Client: An arginine stands out amid the positive charges on one helix of my target, a bacterial RelE/ParE family toxin from a type II toxin-antitoxin system.

The target sequence is: MNGKRITIVETSVFTRRVEKLLNAEEREALVDYLAANPEAGDVMEDLGGIRKVRFAAKGKGKSGGARVIYFYHSDATPLYALTIYAKNEKADLSGDDRKAMRAVVEAIKASWKSRR

My 67-residue starting minibinder is: NISEKEKLLIKGLLILFGMILKNSKDESEEELFEDFKELLSEFSTISDEGKKEAKKEARKMIEEAFQ

Here is the predicted structure of the unmutated complex.
């Protein structure tokens, strides 16, 4: 088992939603998984570090698990767990939507710089 | 006045929130709105006018999700 090196910061919305989708054991497994494997998620095209990873919760079946949207830049910054949702219940992102999501990433990066 | 960059950020936060709403069966509308306000507070570059507009849109999205 690789040691955890990364702090995970959950949005309040992520925290509440993960409790709805995963039991406590599965939630711990997800958090531990992301902390140990921050690059496991697929980089979403043109979103500046936002990733999407499928997490197979036990009660959801292999293909019916949850998808976690998170931002990860480097080991020097926290991993931001942004949202979680079940299956692809919502439509694809348009080019304009991609620009909007990139703006979120840039704001996160700027926020981290100003906190130092 | 809300700059174009600020509008894009707000749109991105609303898209993220929309993904969240898909799994909101057990949460009240008030809880979801409070969560969105907390999310907005993480982005200090959003003006008061921008926050007001984002909250208005989030309320609409919540109402649609609960119909």
């Amino acid at each position: 088992m690789n040691g955890k090196r990364i702090t995970i910061v959950e949005t309040s919305v992520f925290t509440r939603r993960v409790e709805k989708l995963l039991n406590a054991e599965e939630r711990e497994a997800l958090v531990d998984y992301l902390a140990a494997n921050p690059e496991a998620g697929d980089v979403m095209e043109d979103l500046g570090g936002i990733r999407k990873v499928r997490f197979a919760a036990k009660g959801k079946g292999k293909s019916g698990g949850a998808r976690v949207i998170y931002f990860y830049h480097s080991d020097a910054t926290p991993l931001y767990a942004l949202t979680i949702y079940a299956k692809n219940e919502k439509a694809d992102l348009s080019g304009d939507d991609r620009k909007a999501m990139r703006a979120v990433v840039e704001a996160i990066k700027a926020s981290w710089k100003s906190r130092r | 006045n809300i700059s174009e960059k600020e509008k894009l950020l707000i749109k991105g936060l609303l898209i993220l929130f929309g993904m969240i709403l898909k799994n909101s069966k057990d949460e009240s509308e008030e809880e979801l709105f409070e969560d969105f306000k907390e999310l907005l507070s993480e982005f200090s570059t959003i003006s008061d006018e921008g926050k007001k507009e984002a909250k208005k849109e989030a309320r609409k999205m919540i109402e649609e999700a609960f119909q």

Consultant: That is target R17, flanked by R16 and K20. The binder's first helix runs past it and across a greasy patch around target M101 and V104, while the second meets target V13 and R16. All structures and binding effects here come from computation, with nothing measured at the bench.

Client: How does a binder mutant with L to M at position 13, I to T at 20 and E to K at 31 stack up against the start?

Consultant: Behind it in predicted binding. On helix 1, L13 originally touches target V104, and I20 meets target V13 and R17. The mutant cannot be placed reliably, so its contacts are unknown, though K31 on helix 2 may repel target R16. The start remains our working design.

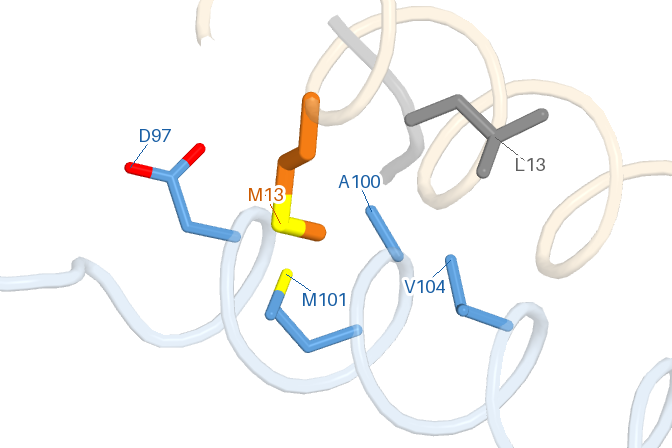
L to M at position 13, overlaid on the earlier pose, with the old side chain gray, the new orange, and target M101 and V104 blue. Here and below, any dashes link polar atoms that lie close in one sampled model; some don't hold up in repeat predictions, and the text doesn't count them.

Client: Is S to A at position 24 with L to F at 39 an improvement?

Consultant: Yes, a predicted improvement. On helix 2, L39 only grazes target T11, whereas F39 rests against T11 and V13 and makes a backbone hydrogen bond with target S12. Loop residue A24 has no lasting contact, so the ring's reach is the likelier cause, though it isn't isolated. Both swaps carry forward.

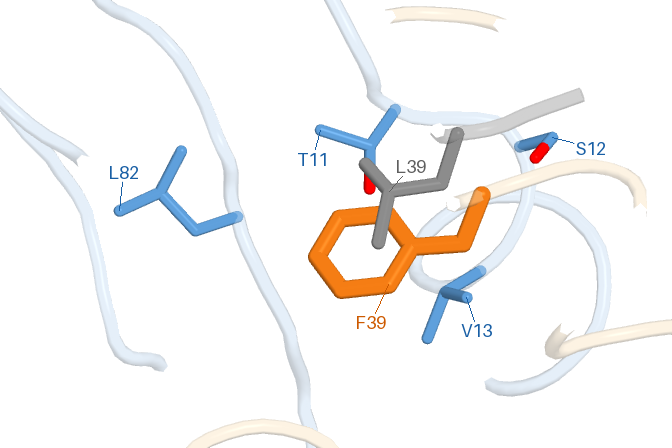
L to F at position 39, beside target T11, S12 and V13.

Client: What do E to T at position 31 and L to A at 32 do to binding?

Consultant: It is predicted to weaken. Both shorten helix 2 side chains. E31 gives up a salt bridge with target K20, and L32 its faint touch on target R17. Losing the charge pair may matter. Neither swap stays.

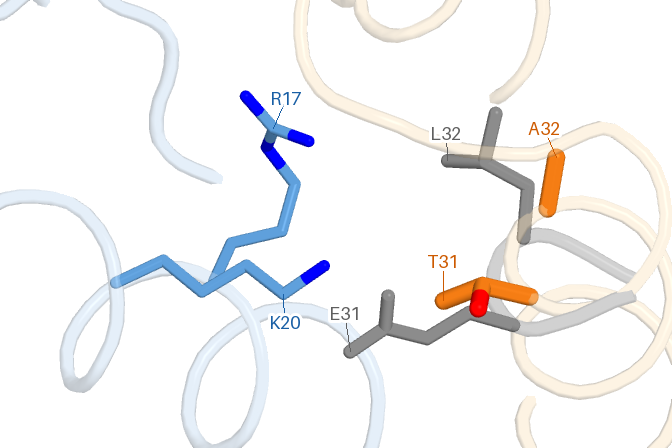
E to T at position 31 and L to A at 32, near target R17 and K20.

Client: Good or bad for binding: L to M at position 16 with E to H at 27?

Consultant: Bad, as modelled. On helix 1, M16 adds target L82 and V104 to leucine's contact with M101. In the loop, however, H27 lies against target R17 and K20 without glutamate's salt bridges, which perhaps outweighs the extra packing. Both are dropped.

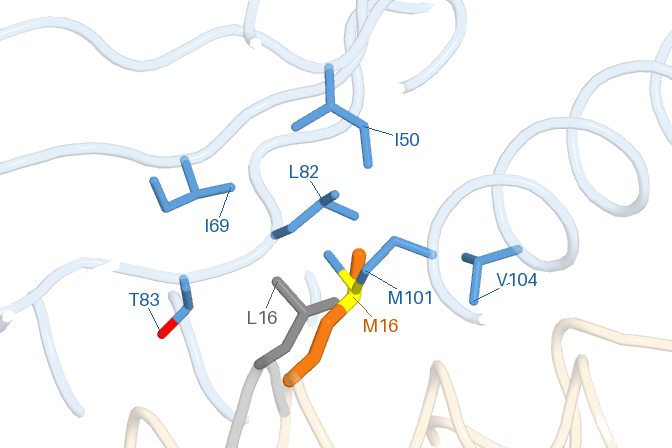
L to M at position 16, among target L82, M101 and V104.

Client: How does L to F at position 9 with E to R at 42 compare with the working design?

Consultant: Far behind in the prediction, so it is discarded. L9 on helix 1 fits against target A103, V104 and A107, and E42 on helix 2 hydrogen-bonds to target S12. No dependable arrangement emerges for the mutant; crowding or lost hydrogen bonds could be responsible.

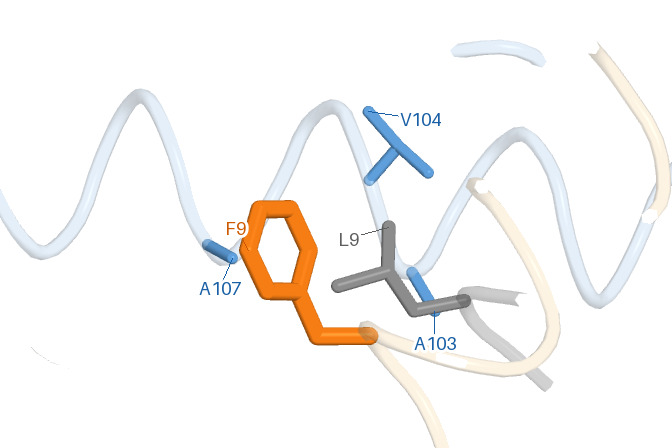
L to F at position 9, beside target A103, V104 and A107.

Client: Is L to K at position 8, with D to N at 35 and F to I at 39, an improvement?

Consultant: No, a large predicted step backward, and we keep none. L8 on helix 1 leans on target K99 and A100, where lysine might be repelled. The other swaps remove the helix 2 charge paired with target R16 and the ring on target V13. With the mutant's placement uncertain, blame cannot be divided.

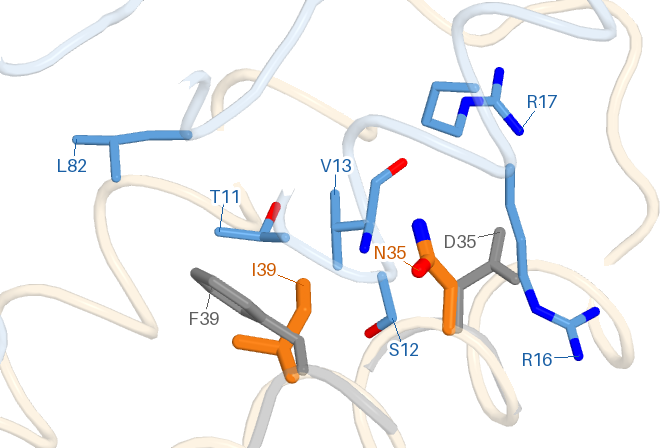
D to N at position 35 and F to I at 39, overlaid on the earlier pose near target V13 and R16.

Client: What follows from E to N at position 27 with E to R at 42?

Consultant: Much weaker predicted binding. In the working design, E27 pairs with target R17 and K20, and E42 bonds to target S12, including its backbone. Arginine cannot accept hydrogen bonds as glutamate does, a possible explanation, but there is no trustworthy mutant structure. Both glutamates stay.

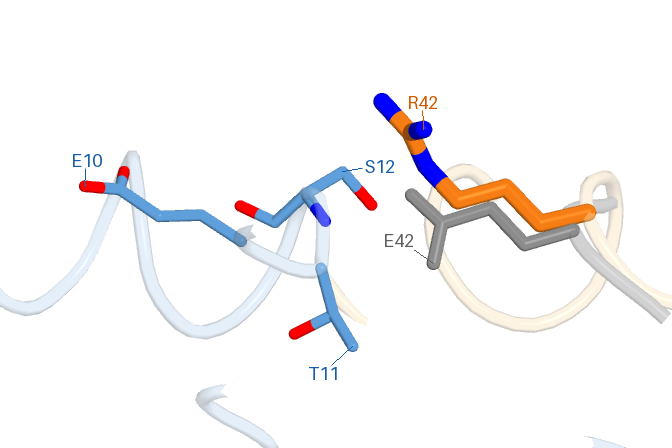
E to R at position 42, overlaid on the earlier pose near target E10, T11 and S12.

Client: Good or bad: K to E at position 22 with F to Y at 43?

Consultant: Neither, by the prediction. On helix 1, K22 merely brushes target E89; E22 gains a hydrogen bond to target K90's backbone but sits near E89's like charge. Loop residue 43 keeps target A107 and loses V104. These effects may cancel, and the working design stands.

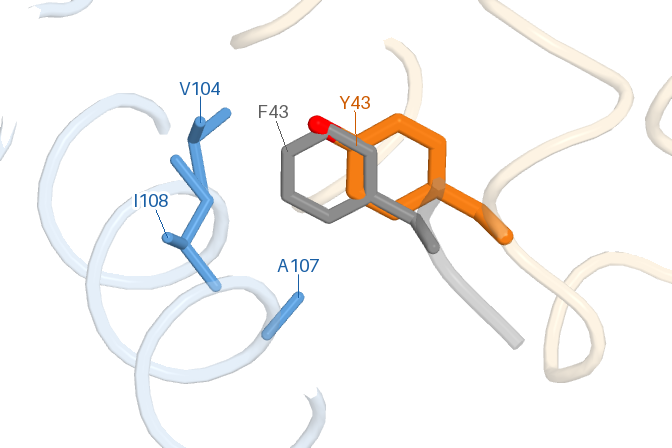
F to Y at position 43, beside target V104, A107 and I108.

Client: Where does I to A at position 20 with D to L at 35 stand?

Consultant: Far ahead in predicted binding. L35 trades aspartate's salt bridge with target R16 for packing across S12, V13 and R16. A20 still touches target R17, while binder L16 gains target V104 and T83, including a backbone hydrogen bond with the latter. A smaller residue beside a greasier one may let the helices settle closer. Both join the working design.

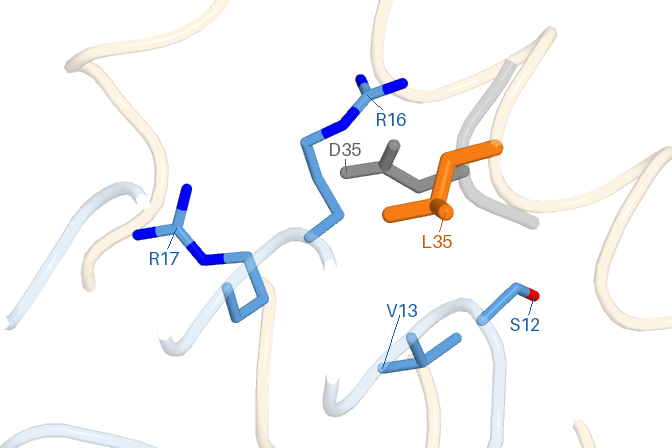
D to L at position 35, beside target S12, V13 and R16.

Client: Does K to L at position 11 with E to F at 42 improve on that?

Consultant: No, computed binding falls sharply. K11 on helix 1 forms a salt bridge with target D97, and E42 bonds to target S12. Hydrocarbon side chains can do neither, which may be why the mutant finds no convincing fit. It is set aside.

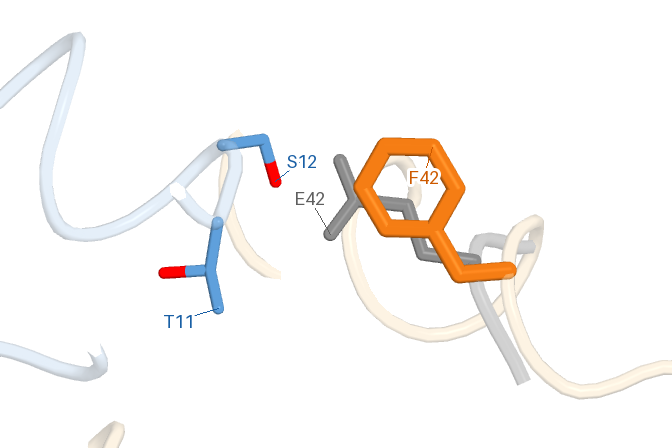
E to F at position 42, overlaid on the earlier pose near target T11 and S12.

Client: What is the consequence of K to R at position 11, N to D at 23 and E to S at 38?

Consultant: Binding is predicted to strengthen. At the end of helix 1, D23 keeps asparagine's backbone hydrogen bond with target R17, adds a salt bridge to it, and bonds to the backbone of target A86 and K87. R11 retains target D97 and also reaches D96, while S38 on helix 2 largely lets go of target S12. Aspartate looks well suited, but the three share the credit and all carry forward.

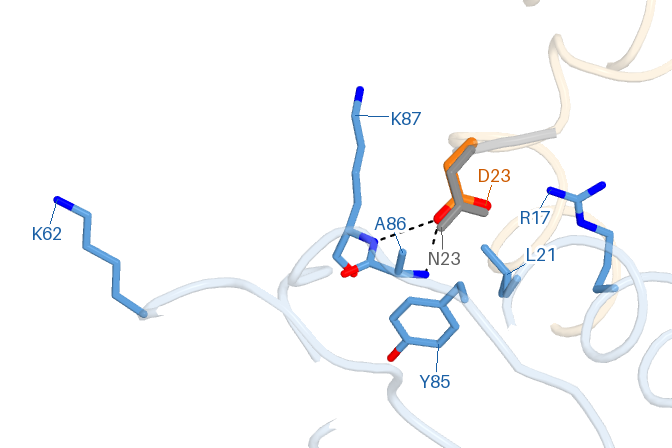
N to D at position 23, among target R17, Y85, A86 and K87.

Client: Good or bad: E to D at position 27 with F to W at 39?

Consultant: Very bad, as predicted. D27 still pairs with target R16 and R17, and adds a bridge to K20. But W39 loses the backbone bond with target S12, and binder L16 comes away from target T83. The bulkier ring may shift the binder. Neither is kept.

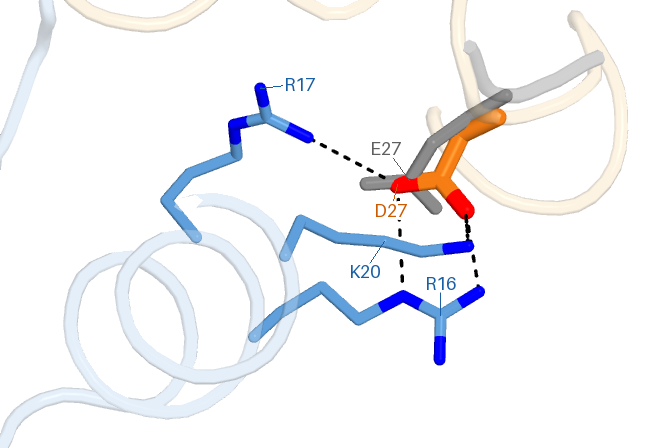
E to D at position 27, near target R16, R17 and K20.

Client: How does L to M at position 8 with L to F at 13 stack up?

Consultant: Behind the working design in modelled binding. M8 adds target D96 to its neighbours and F13 stays on target V104, yet binder L16 stops packing against target T83. Extra bulk may disturb how helix 1 sits. The leucines remain.

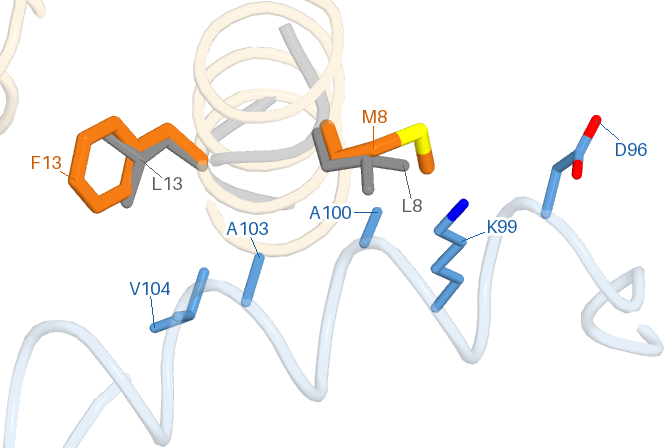
L to M at position 8 and L to F at 13, near target D96, A100 and V104.

Client: Is A to V at position 20, with F to L at 39 and E to I at 53, an improvement?

Consultant: No, a predicted step backward, so none is adopted. V20 presses on target V13 and R17, which alanine now only skims. L39 keeps V13 but loses target T11 and S12, and binder L16 loses its bond with target T83. Either swap could be responsible; position 53 on helix 3 has no stable contact before or after.

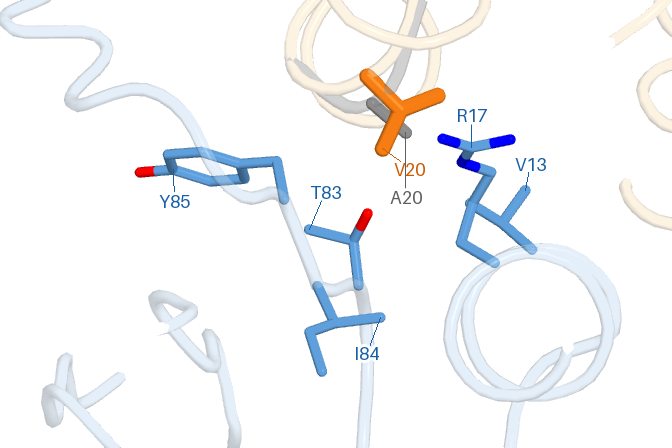
A to V at position 20, near target V13, R17 and T83.

Client: What happens with D to S at position 23 and S to T at 28?

Consultant: Predicted binding is about unchanged. S23 keeps hydrogen bonds with target R17 and A86 but loses the salt bridge and its hold on target Y85 and K87. Loop position 28 stays uninvolved. The contacts don't explain why the losses cost so little. The working design stands.

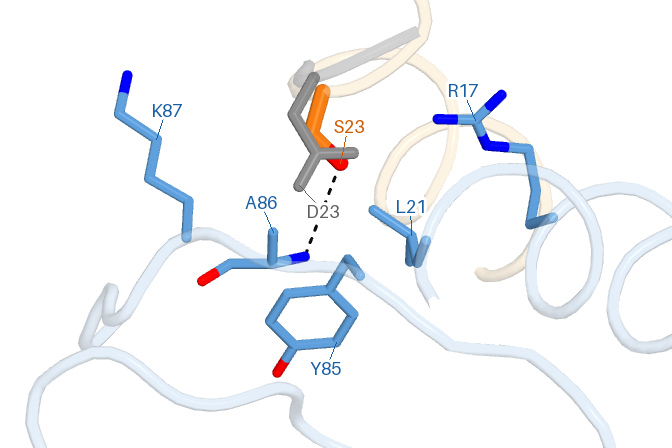
D to S at position 23, near target R17, A86 and K87.

Client: Good or bad: R to Q at position 11 with E to V at 42?

Consultant: Bad for predicted binding. Neutral Q11 loses the salt bridge with target D97, and V42 no longer holds target T11 or S12. Either polar loss could account for it, and neither swap is retained.

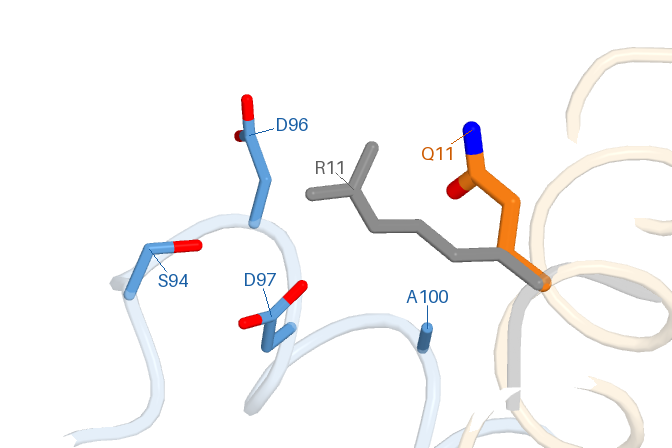
R to Q at position 11, near target D96, D97 and A100.

Client: How does G to V at position 12, with K to H at 22 and S to H at 38, compare?

Consultant: Far behind, the prediction says, so we pass. G12 on helix 1 lies just off target A100, M101 and V104, where valine may not fit. K22 touches target E89, and S38 hardly reaches target S12. Without a reliable mutant complex, crowding remains an inference.

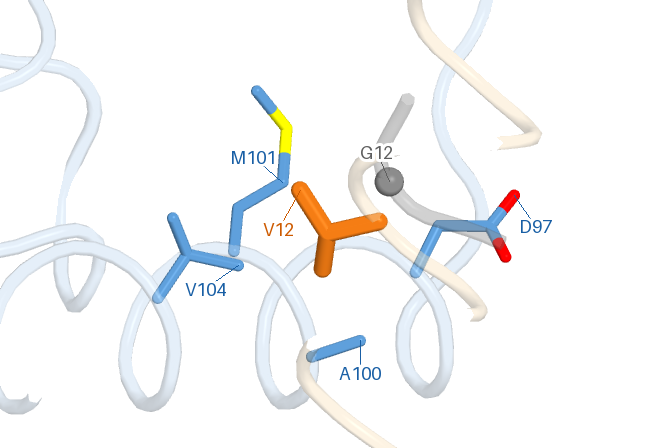
G to V at position 12, near target A100, M101 and V104.

Client: Is K to R at position 22 with F to I at 39 an improvement?

Consultant: No, binding is expected to weaken. R22 gains a salt bridge with target E89, but I39, while still against target T11 and V13, loses the backbone bond with S12. Binder D23 also loses its bridge to target R17. Branched isoleucine may seat less well than the flat ring. Neither carries forward.

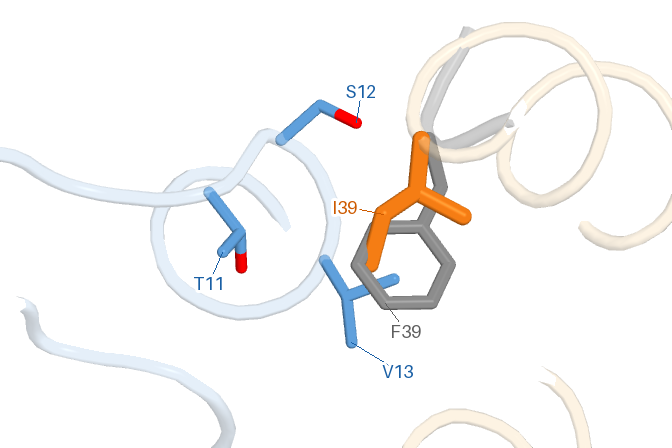
F to I at position 39, beside target T11, S12 and V13.

Client: Which design is best overall?

Consultant: The one carrying R11, A20, D23, A24, L35, S38 and F39, with a confidently modelled interface and far better predicted binding than the start.

Its sequence is: NISEKEKLLIRGLLILFGMALKDAKDESEEELFELFKSFLSEFSTISDEGKKEAKKEARKMIEEAFQ

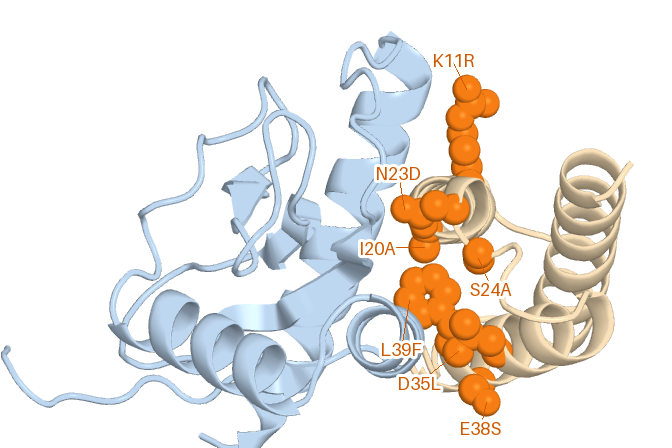
The whole final complex, with the target pale blue, the binder pale orange and side chains that differ from the start as orange spheres.

Client: So what does this target want from a binder?

Consultant: The predictions favor a greasy first helix: binder L8, L9, L13, I15, L16 and M19, helped by loop residue F43, cover the target from T83 and Y85 across to M101, V104 and A107. Small residues seem to suit binder positions 12 and 20. On helix 2, leucine at 35 and phenylalanine at 39 cover target V13.

Around that core they favor a positive side chain at binder 11 for target D97, acidic residues at 26, 27 and 31 facing target R16, R17 and K20, a small hydrogen-bonding residue such as aspartate or serine at 23, and glutamate at 42 for target S12.

Because the swaps come in groups, each preference is an inference. Still, the predictions argue against adding bulk along the first helix's greasy face, neutralizing position 11 or 27, and replacing F39 or E42.